# Mutations in an antibody Fv directed at a Ferrimonas DUF3081 family protein

The target is a DUF3081 family protein from Ferrimonas: MRNQLDTRRLLQVYQKVCDLGVPGPQGYQFKGVLAWRDFDGYTLFLSDQVVTLTLLFHNRYQLDYPDGAALDQFLVRIEAVATAALTVKS

The starting Fv, with heavy chain (HC) and light chain (LC) each numbered sequentially, is: VH: EVQLLESGPELVRLGASVKVSCKASGYTFTDFLMYWVKQSHGKSLEWIGYIFPLEGTTSYNQKFKGKATLTVDKSSSTAFMHLNSLTSEDSAVYYCARSENYGGRYAGMAYWGQGTSVTVSS VL: DIVMTQAAPSVPVTPGESVSISCRSSKSLDDDYGNTLLYWFLQRPGQSPQLLIYRVSNRASGVPDRFSGSGSGTAFTLRISKVEAEDVGVYYCMQGRDSPETFGGGTKLDVK

In silico complex, binder last:
């Protein structure tokens, strides 16, 4: 097994959700993507409530999902966040 | 207790449409995917697609695009599958099934409805 | 589409014996993310399918420990130790790796 997602881009997605998203009880949510971190601050999470991506130390990640269709939908959301334009006013 | 109660048997004519319902209870309807599965008589199971009730987003088996349309009504906690332009090949039992999250490990199709028999007559 | 093959359409068994049911896929079910999305379902006579095993070897809630799953890549096995009369039915494997999700043709467990 090997990682196929760019962890640097995933960190940028995490930051965009935190910057552009609305706060909630678990973290921030933007375009259907929820972002939060664990207690130690080194593990970051991105989720659409049916798929969870865990960002780990040293450019590693894990994905948990029920099937490929759910994963495909999640990856579309991740890309939508990654390409979302910042507002000119910010 | 998680329950998925599907609508009763349907006898419909060639070329007509049918709408199968799946009423969910015992859990938060919007938290889990709802899958739809076809079982033709004497054949295996076929995945039709799913809907995420929170957002209404869908994913379909390409074979069923144009045949099946999945929707939800959040206020009644009910999922629906609409089949159009019915042919004899659409005669089958149709199941709804809910995903599950086993302590952070996701699984599809963990809880199933009782099935709805659809019979298409000439 | 990934083709799921259950070569045995039926397997006879005597209560108290153990049995294995095989499933093969046309493509590795080991994904690039450390997941192997292979499911097992049981459909008892006149009933809806019931999830037994997810991710190759994890038992769903309420499934007795006499059911176990194993395998990787393209070859998978469901083992039922000490078969009971209630285990009668058709067992289906399913892959969740690629859309569309696909099922095997089923293996009937014929409990004598």
């Amino acid at each position: 097994m090997r990682n196929q997602l760019d962890t640097r881009r995933l960190l940028q997605v995490y930051q965009k959700v935190c910057d552009l998203g609305v706060p909630g009880p678990q973290g921030y949510q933007f375009k259907g993507v929820l972002a939060w971190r664990d207690f130690d601050g080194y593990t970051l999470f991105l989720s659409d409530q049916v798929v969870t991506l865990t960002l780990l130390f040293h450019n590693r990640y894990q994905l948990d999902y029920p099937d490929g269709a759910a994963l495909d939908q999640f990856l579309v959301r991740i890309e939508a966040v990654a390409t979302a334009a910042l507002t000119v006013k910010s | 207790e998680v329950q998925l109660l599907e609508s009763g048997p349907e006898l419909v004519r060639l070329g007509a449409s049918v709408k199968v319902s799946c009423k969910a209870s015992g859990y938060t309807f919007t938290d889990f995917l709802m899958y739809w599965v076809k079982q033709s008589h004497g054949k295996s199971l076929e995945w039709i697609g799913y809907i995420f009730p929170l957002e209404g987003t869908t994913s379909y088996n390409q074979k069923f695009k144009g045949k099946a349309t999945l929707t939800v009504d959040k206020s009644s906690s009910t999922a629906f599958m609409h089949l159009n332009s019915l042919t004899s090949e659409d005669s089958a039992v149709y199941y709804c099934a809910r995903s599950e999250n086993y302590g952070g490990r996701y699984a599809g199709m963990a809880y199933w409805g009782q099935g709805t028999s659809v019979t298409v007559s000439s | 589409d990934i083709v799921m093959t259950q070569a045995a359409p039926s397997v006879p068994v005597t209560p108290g014996e153990s049995v294995s049911i095989s499933c093969r896929s046309s493509k590795s079910l080991d994904d690039d993310y450390g997941n192997t999305l292979l499911y097992w379902f049981l459909q008892r006579p006149g009933q809806s399918p019931q999830l037994l095993i997810y991710r190759v070897s994890n038992r769903a809630s309420g499934v007795p420990d006499r059911f176990s799953g194993s395998g990787s890549g393209t070859a998978f096995t469901l083992r039922i130790s000490k078969v009971e009369a209630e285990d009668v039915g058709v067992y289906y494997c399913m892959q969740g790796r690629d859309s569309p999700e696909t099922f095997g043709g089923g293996t009937k467990l014929d409990v004598k």

All structures and binding effects here are computed rather than measured, and may be mistaken.

1. The first candidate combines HC F52E with LC R55L/G96N. HC F52 rests against target V50, LC R55 forms a salt bridge with target D64 and a hydrogen bond to the target Y65 backbone, and LC G96 bonds backbone to backbone with target G68. The candidate scores far below the starting design and has no reliably modelled pose. Lost packing or charge pairing may contribute, but the three effects cannot be separated.

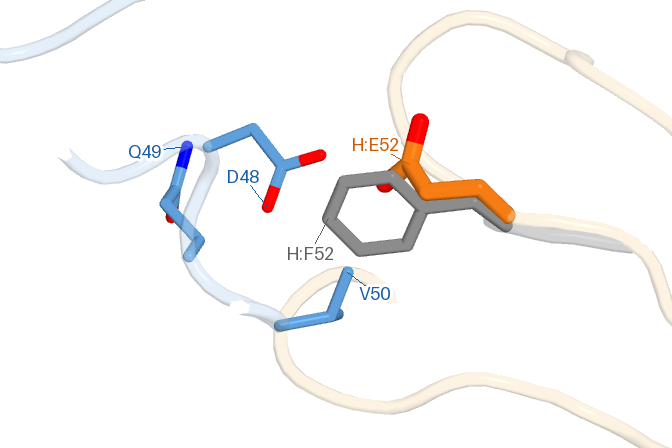
HC F52E laid onto the starting pose near target D48, Q49 and V50, with the old side chain gray, the new one orange and target residues blue. Only one of the repeated predictions is pictured each time, with dashes for its possible hydrogen bonds; the text counts only contacts that most of the models share.

2. HC Y35E replaces a tyrosine that hydrogen bonds to target D67. It underperforms heavily in silico, and its placement on the target is uncertain. Glutamate probably removes a hydrogen bond donor while bringing negative charge toward the aspartate.

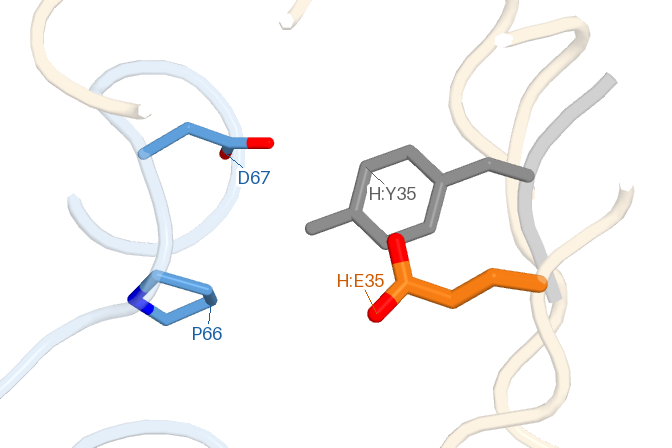
HC Y35E beside target P66 and D67.

3. LC E101Q neutralizes a glutamate that lies against target D67, a residue of the same charge. The candidate scores below the starting design, with no dependable pose. Removing an apparent repulsion brings no benefit, and the contacts do not explain why.

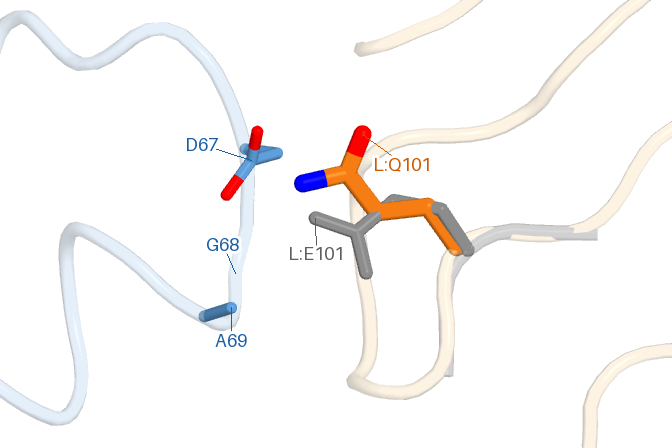
LC E101Q overlaid on the starting pose, with target D67, G68 and A69.

4. LC Y33Q changes a CDR-L1 ring that contacts target Y61, L63, Y65 and L71. It falls far below the starting design, and no settled pose emerges. A polar amide is probably a poor partner for this largely hydrophobic patch.

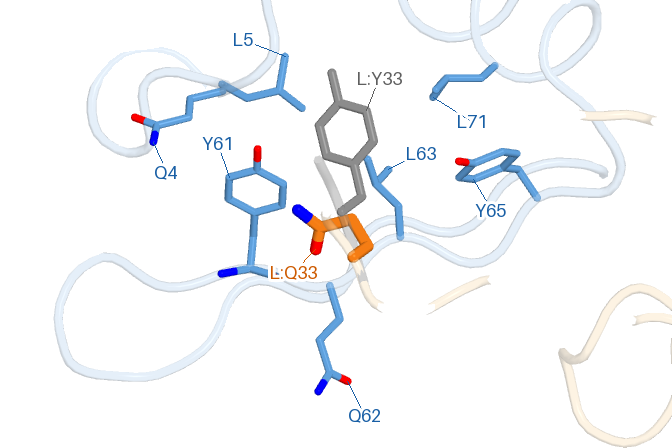
LC Y33Q among target Y61, L63, Y65 and L71.

5. HC Y35F removes only the hydroxyl that bonds to target D67. This candidate underperforms in silico and cannot be placed with confidence. Because the ring remains, the result suggests that the hydrogen bond itself matters.

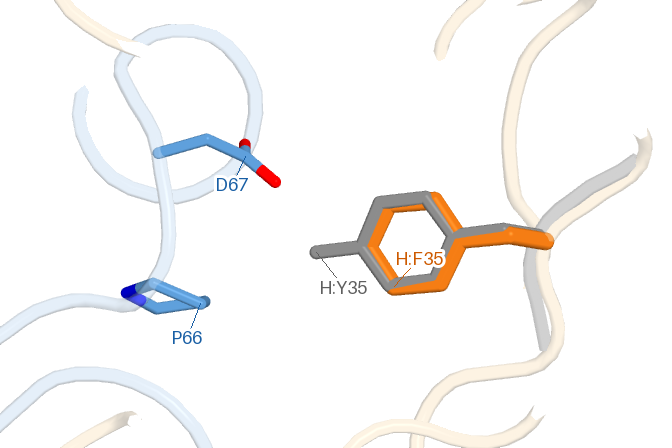
HC Y35F superimposed on the starting pose near target P66 and D67.

6. HC L33V accompanies LC Y33A/G96I. HC L33 touches target V50, LC Y33 covers the patch around target Y61 and L63, and LC G96 bonds to the target G68 backbone. The combination scores far below the starting design and lacks a reliable pose. Shorter side chains may lose packing, and isoleucine may crowd the backbone bond, but no single cause is isolated.

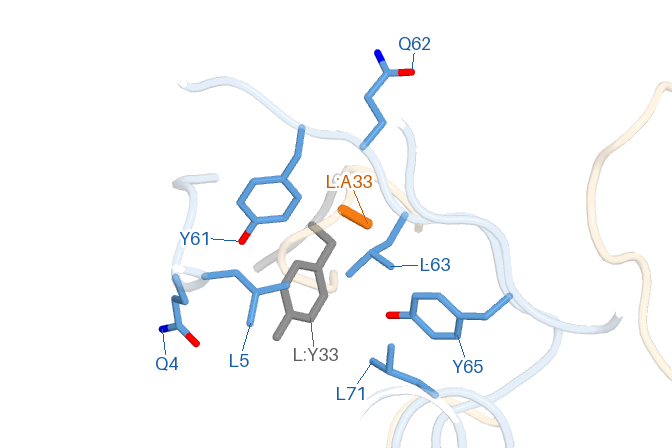
LC Y33A laid onto the starting pose, with target Y61, L63, Y65 and L71.

7. HC Y50D replaces a tyrosine that lies against target A69 and A70 and hydrogen bonds to their backbone. It outperforms the starting design in silico and becomes the working design. HC D50 sits near the like charge of target D67, which does not explain a gain. Elsewhere, HC T57 and S59 gain hydrogen bonds to target R77 and Q73 respectively, and LC D31 settles against target Y65. Removing the bulky ring may let CDR-H2 fit the target helix more closely.

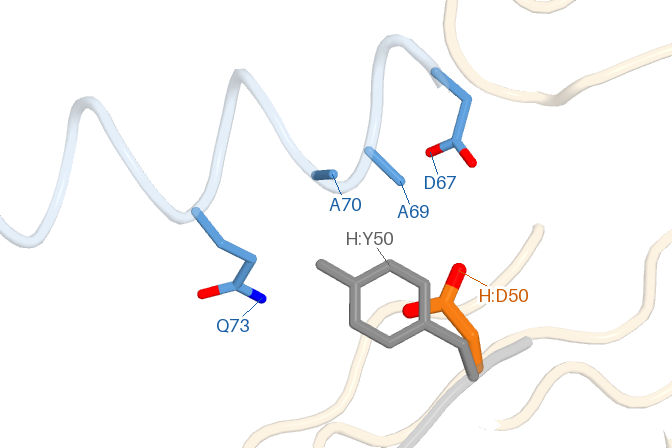
HC Y50D near target D67, A69, A70 and Q73.

8. HC Y35W is joined by LC D31N/G96Y. HC Y35 and LC D31 touch and hydrogen bond to target D67 and Y65 respectively, while LC G96 pairs with the target G68 backbone. The candidate underperforms the working design by a wide margin in silico, and its pose is unresolved. Crowding by two larger aromatic side chains is plausible, although the loss of the LC D31 charge could also contribute.

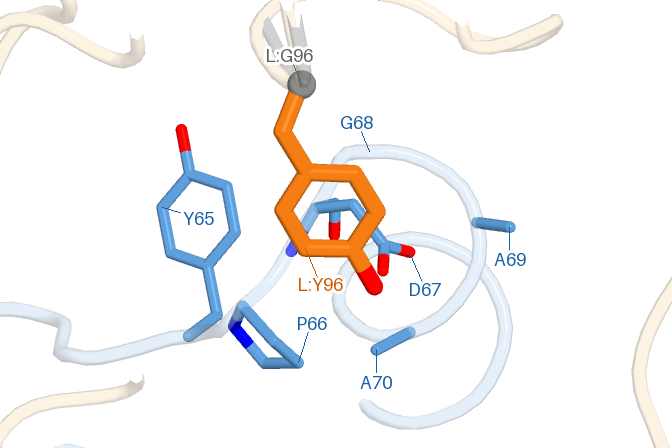
LC G96Y overlaid on the working design's pose, with target Y65 through A70.

9. HC E55Y exchanges a glutamate that forms a salt bridge with target R77. The candidate scores above the working design, and the mutation is carried forward. The tyrosine hydrogen bonds to target Q29 and lies against target G32 and R77. This broader contact may be worth more than an ion pair competing with water.

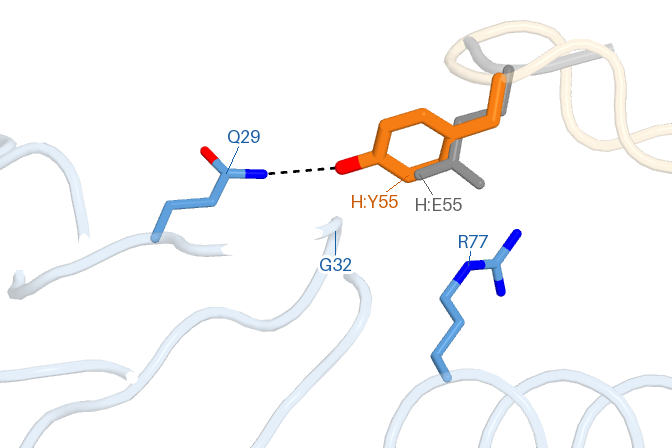
HC E55Y with target Q29, G32 and R77.

10. LC Y33M replaces the ring that now contacts target Y61 and L63. It scores about level with the working design and is not adopted. Methionine keeps both contacts and adds target Q62, while LC D32 reaches target N3 and LC D31 loses its packing against target Y65. Set beside the glutamine result, this suggests that hydrophobic bulk matters more here than an aromatic ring.

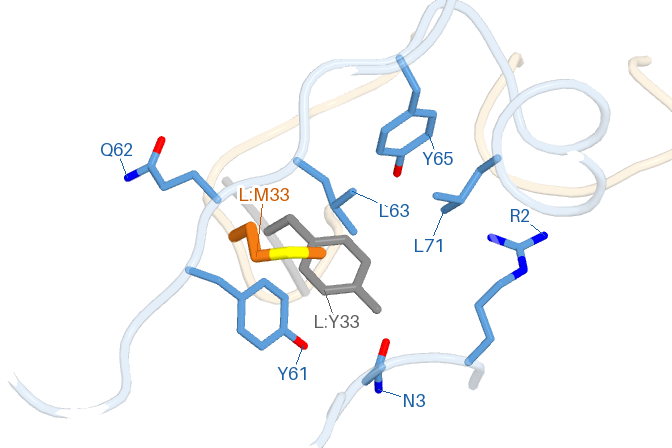
LC Y33M near target N3, Y61, Q62, L63 and Y65.

11. LC E101I puts a branched hydrophobic residue in place of the glutamate adjoining target D67. The result is far below the working design, with no trustworthy pose. As glutamine also underperforms, the position seems to favor glutamate, for reasons the contacts leave unclear.

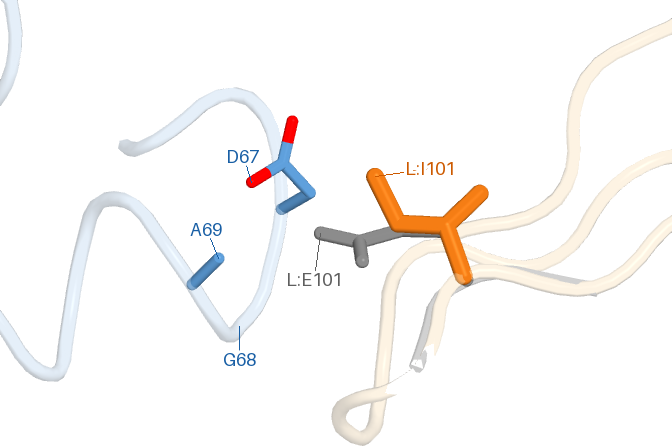
LC E101I superimposed on the working design's pose, with target D67, G68 and A69.

12. LC L37G removes a side chain that rests on target Y65. It underperforms in silico. Glycine makes no lasting target contact, LC D31 stops packing against target Y65, and HC Y106 loses packing against target Q49 and T52, although HC F52 now reaches Q49. The leucine probably helps seat a wider part of the interface.

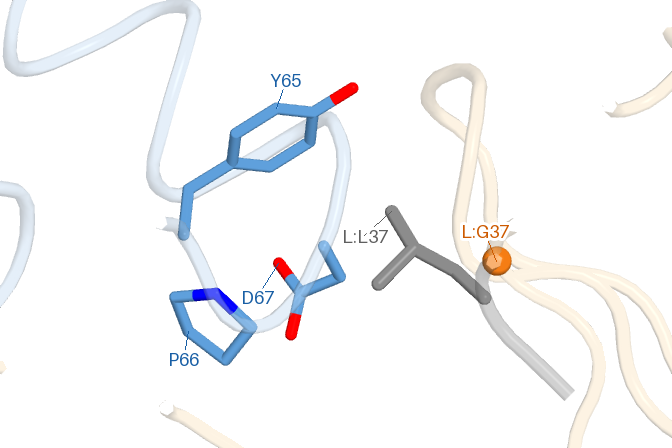
LC L37G beside target Y65, P66 and D67.

13. LC G96A adds a methyl group to the residue bonded to the target G68 backbone. The candidate roughly matches the working design, which retains glycine. Alanine preserves the bond and touches target D67, but HC W47 and LC S99 lose contact with target A69. The gain and losses may cancel.

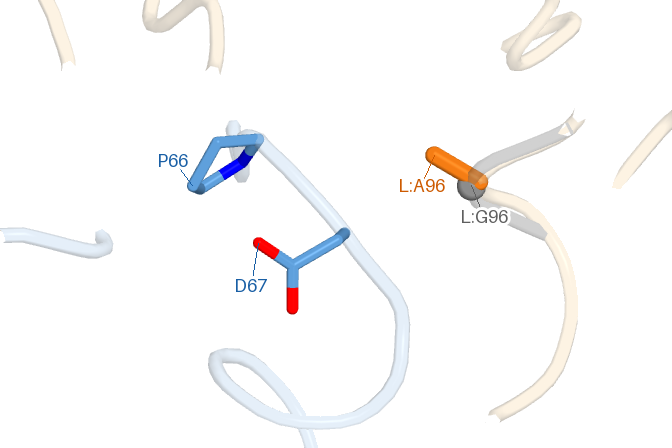
LC G96A next to target P66 and D67.

14. HC R105H is combined with LC Y33M/R97Y. HC R105 forms a salt bridge with target D64, LC Y33 contacts target Y61 and L63, and LC R97 lies near the like charge of target R2. The candidate outperforms the working design in silico, and all three mutations are kept. HC H105 hydrogen bonds to target D64, LC M33 touches target R2, Y61, Q62 and L63, and LC Y97 lies against target R2 with a backbone hydrogen bond to it. Among nearby changes, LC N35 gains packing against target Y65, while LC R55 loses its bond to that residue. LC Y33M alone made little difference, so relief of repulsion at target R2 is a plausible, though unisolated, contributor.

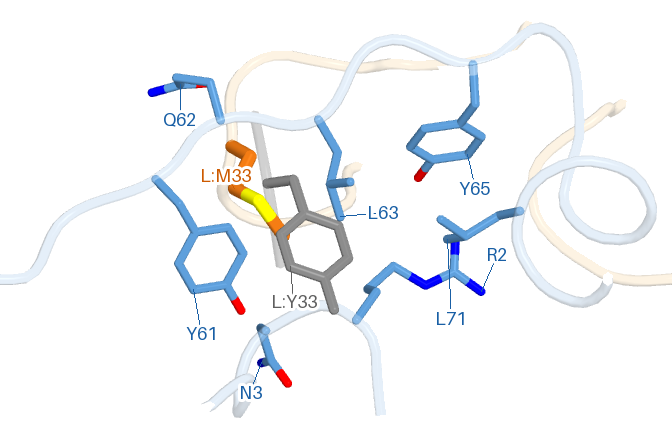
LC Y33M with target R2, Y61, Q62 and L63.

15. HC D50Y restores the original tyrosine in place of the aspartate near target D67. It scores far below the working design and yields no dependable pose. This agrees with candidate 7 and suggests that the ring fits poorly here, although size and charge are not tested separately.

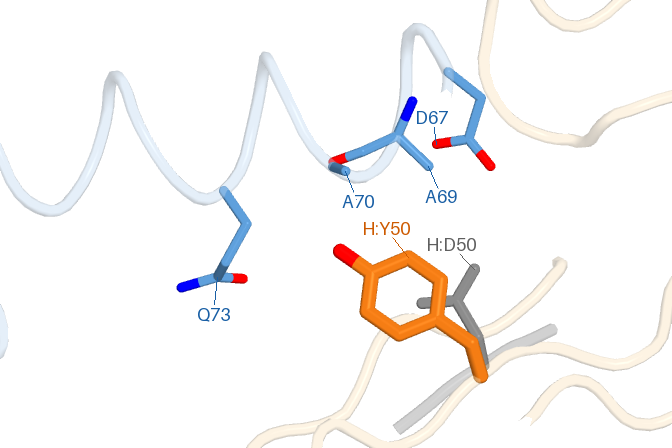
HC D50Y near target D67, A69, A70 and Q73.

16. HC F52Q replaces the ring resting on target V50. The outcome is essentially unchanged in silico, and phenylalanine stays. Glutamine still touches target V50 and adds hydrogen bonds to target R77 and the target D48 backbone. HC L54 and Y55 also gain contacts, but HC H105 loses its bond to target D64. That loss and the cost of burying polar groups may offset the additions.

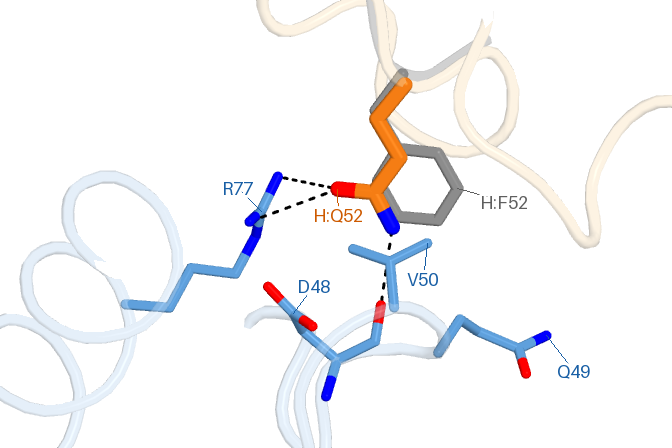
HC F52Q among target D48, Q49, V50 and R77.

17. HC N101R/H105R is paired with LC Y97R. HC N101 has no persistent target contact, HC H105 bonds to target D64, and LC Y97 touches and bonds to target R2. The candidate underperforms the working design sharply in silico. HC R101 only grazes target Q49, HC R105 regains its salt bridge, and LC R97 again faces target R2, which LC M33 no longer touches. Renewed repulsion would fit candidate 14, but either HC mutation may share responsibility.

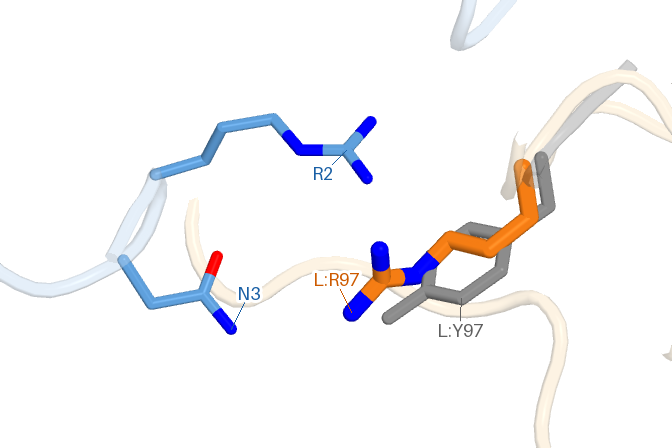
LC Y97R beside target R2 and N3.

The best design overall is candidate 14, carrying HC Y50D/E55Y/R105H and LC Y33M/R97Y. It scores far above the starting design, and its interface is predicted with confidence. Its sequence is: VH: EVQLLESGPELVRLGASVKVSCKASGYTFTDFLMYWVKQSHGKSLEWIGDIFPLYGTTSYNQKFKGKATLTVDKSSSTAFMHLNSLTSEDSAVYYCARSENYGGHYAGMAYWGQGTSVTVSS VL: DIVMTQAAPSVPVTPGESVSISCRSSKSLDDDMGNTLLYWFLQRPGQSPQLLIYRVSNRASGVPDRFSGSGSGTAFTLRISKVEAEDVGVYYCMQGYDSPETFGGGTKLDVK

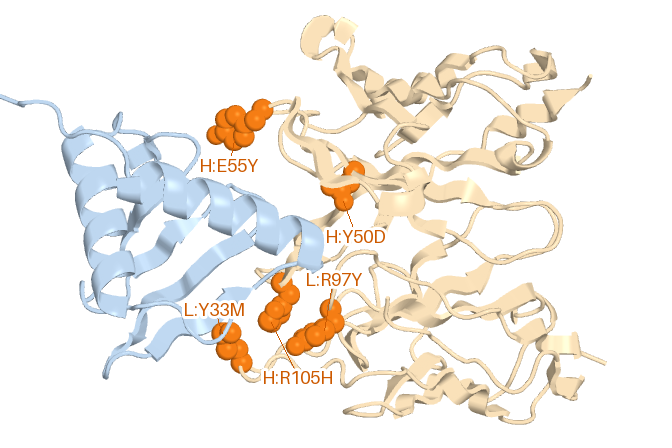
The final complex, with the target pale blue, the binder pale orange and side chains that differ from the start as orange spheres.

The predictions favor a binder that surrounds target Y61 through A69. Its hydrophobic part suits methionine or tyrosine at LC 33 and leucine at LC 37. Target D67 favors the tyrosine hydroxyl at HC 35, and the bond to target G68 is kept with glycine or alanine at LC 96. HC Y106, never mutated, spans target Q49 to T52 and D64 to P66 in the model, while LC R55 and HC H105 engage target D64.

Around this core, the predictions favor aspartate over tyrosine at HC 50 and tyrosine over glutamate at HC 55, and they accept phenylalanine or glutamine at HC 52. Tyrosine at LC 97, facing target R2, is favored only on the evidence of combined mutations. Changes to avoid include glutamine at LC 33, removal of the HC 35 hydroxyl or the LC 37 side chain and, less certainly, large residues at LC 96. The predictions also favor leaving LC E101 in place, so a like charge near target D67 is not in itself a reason to mutate.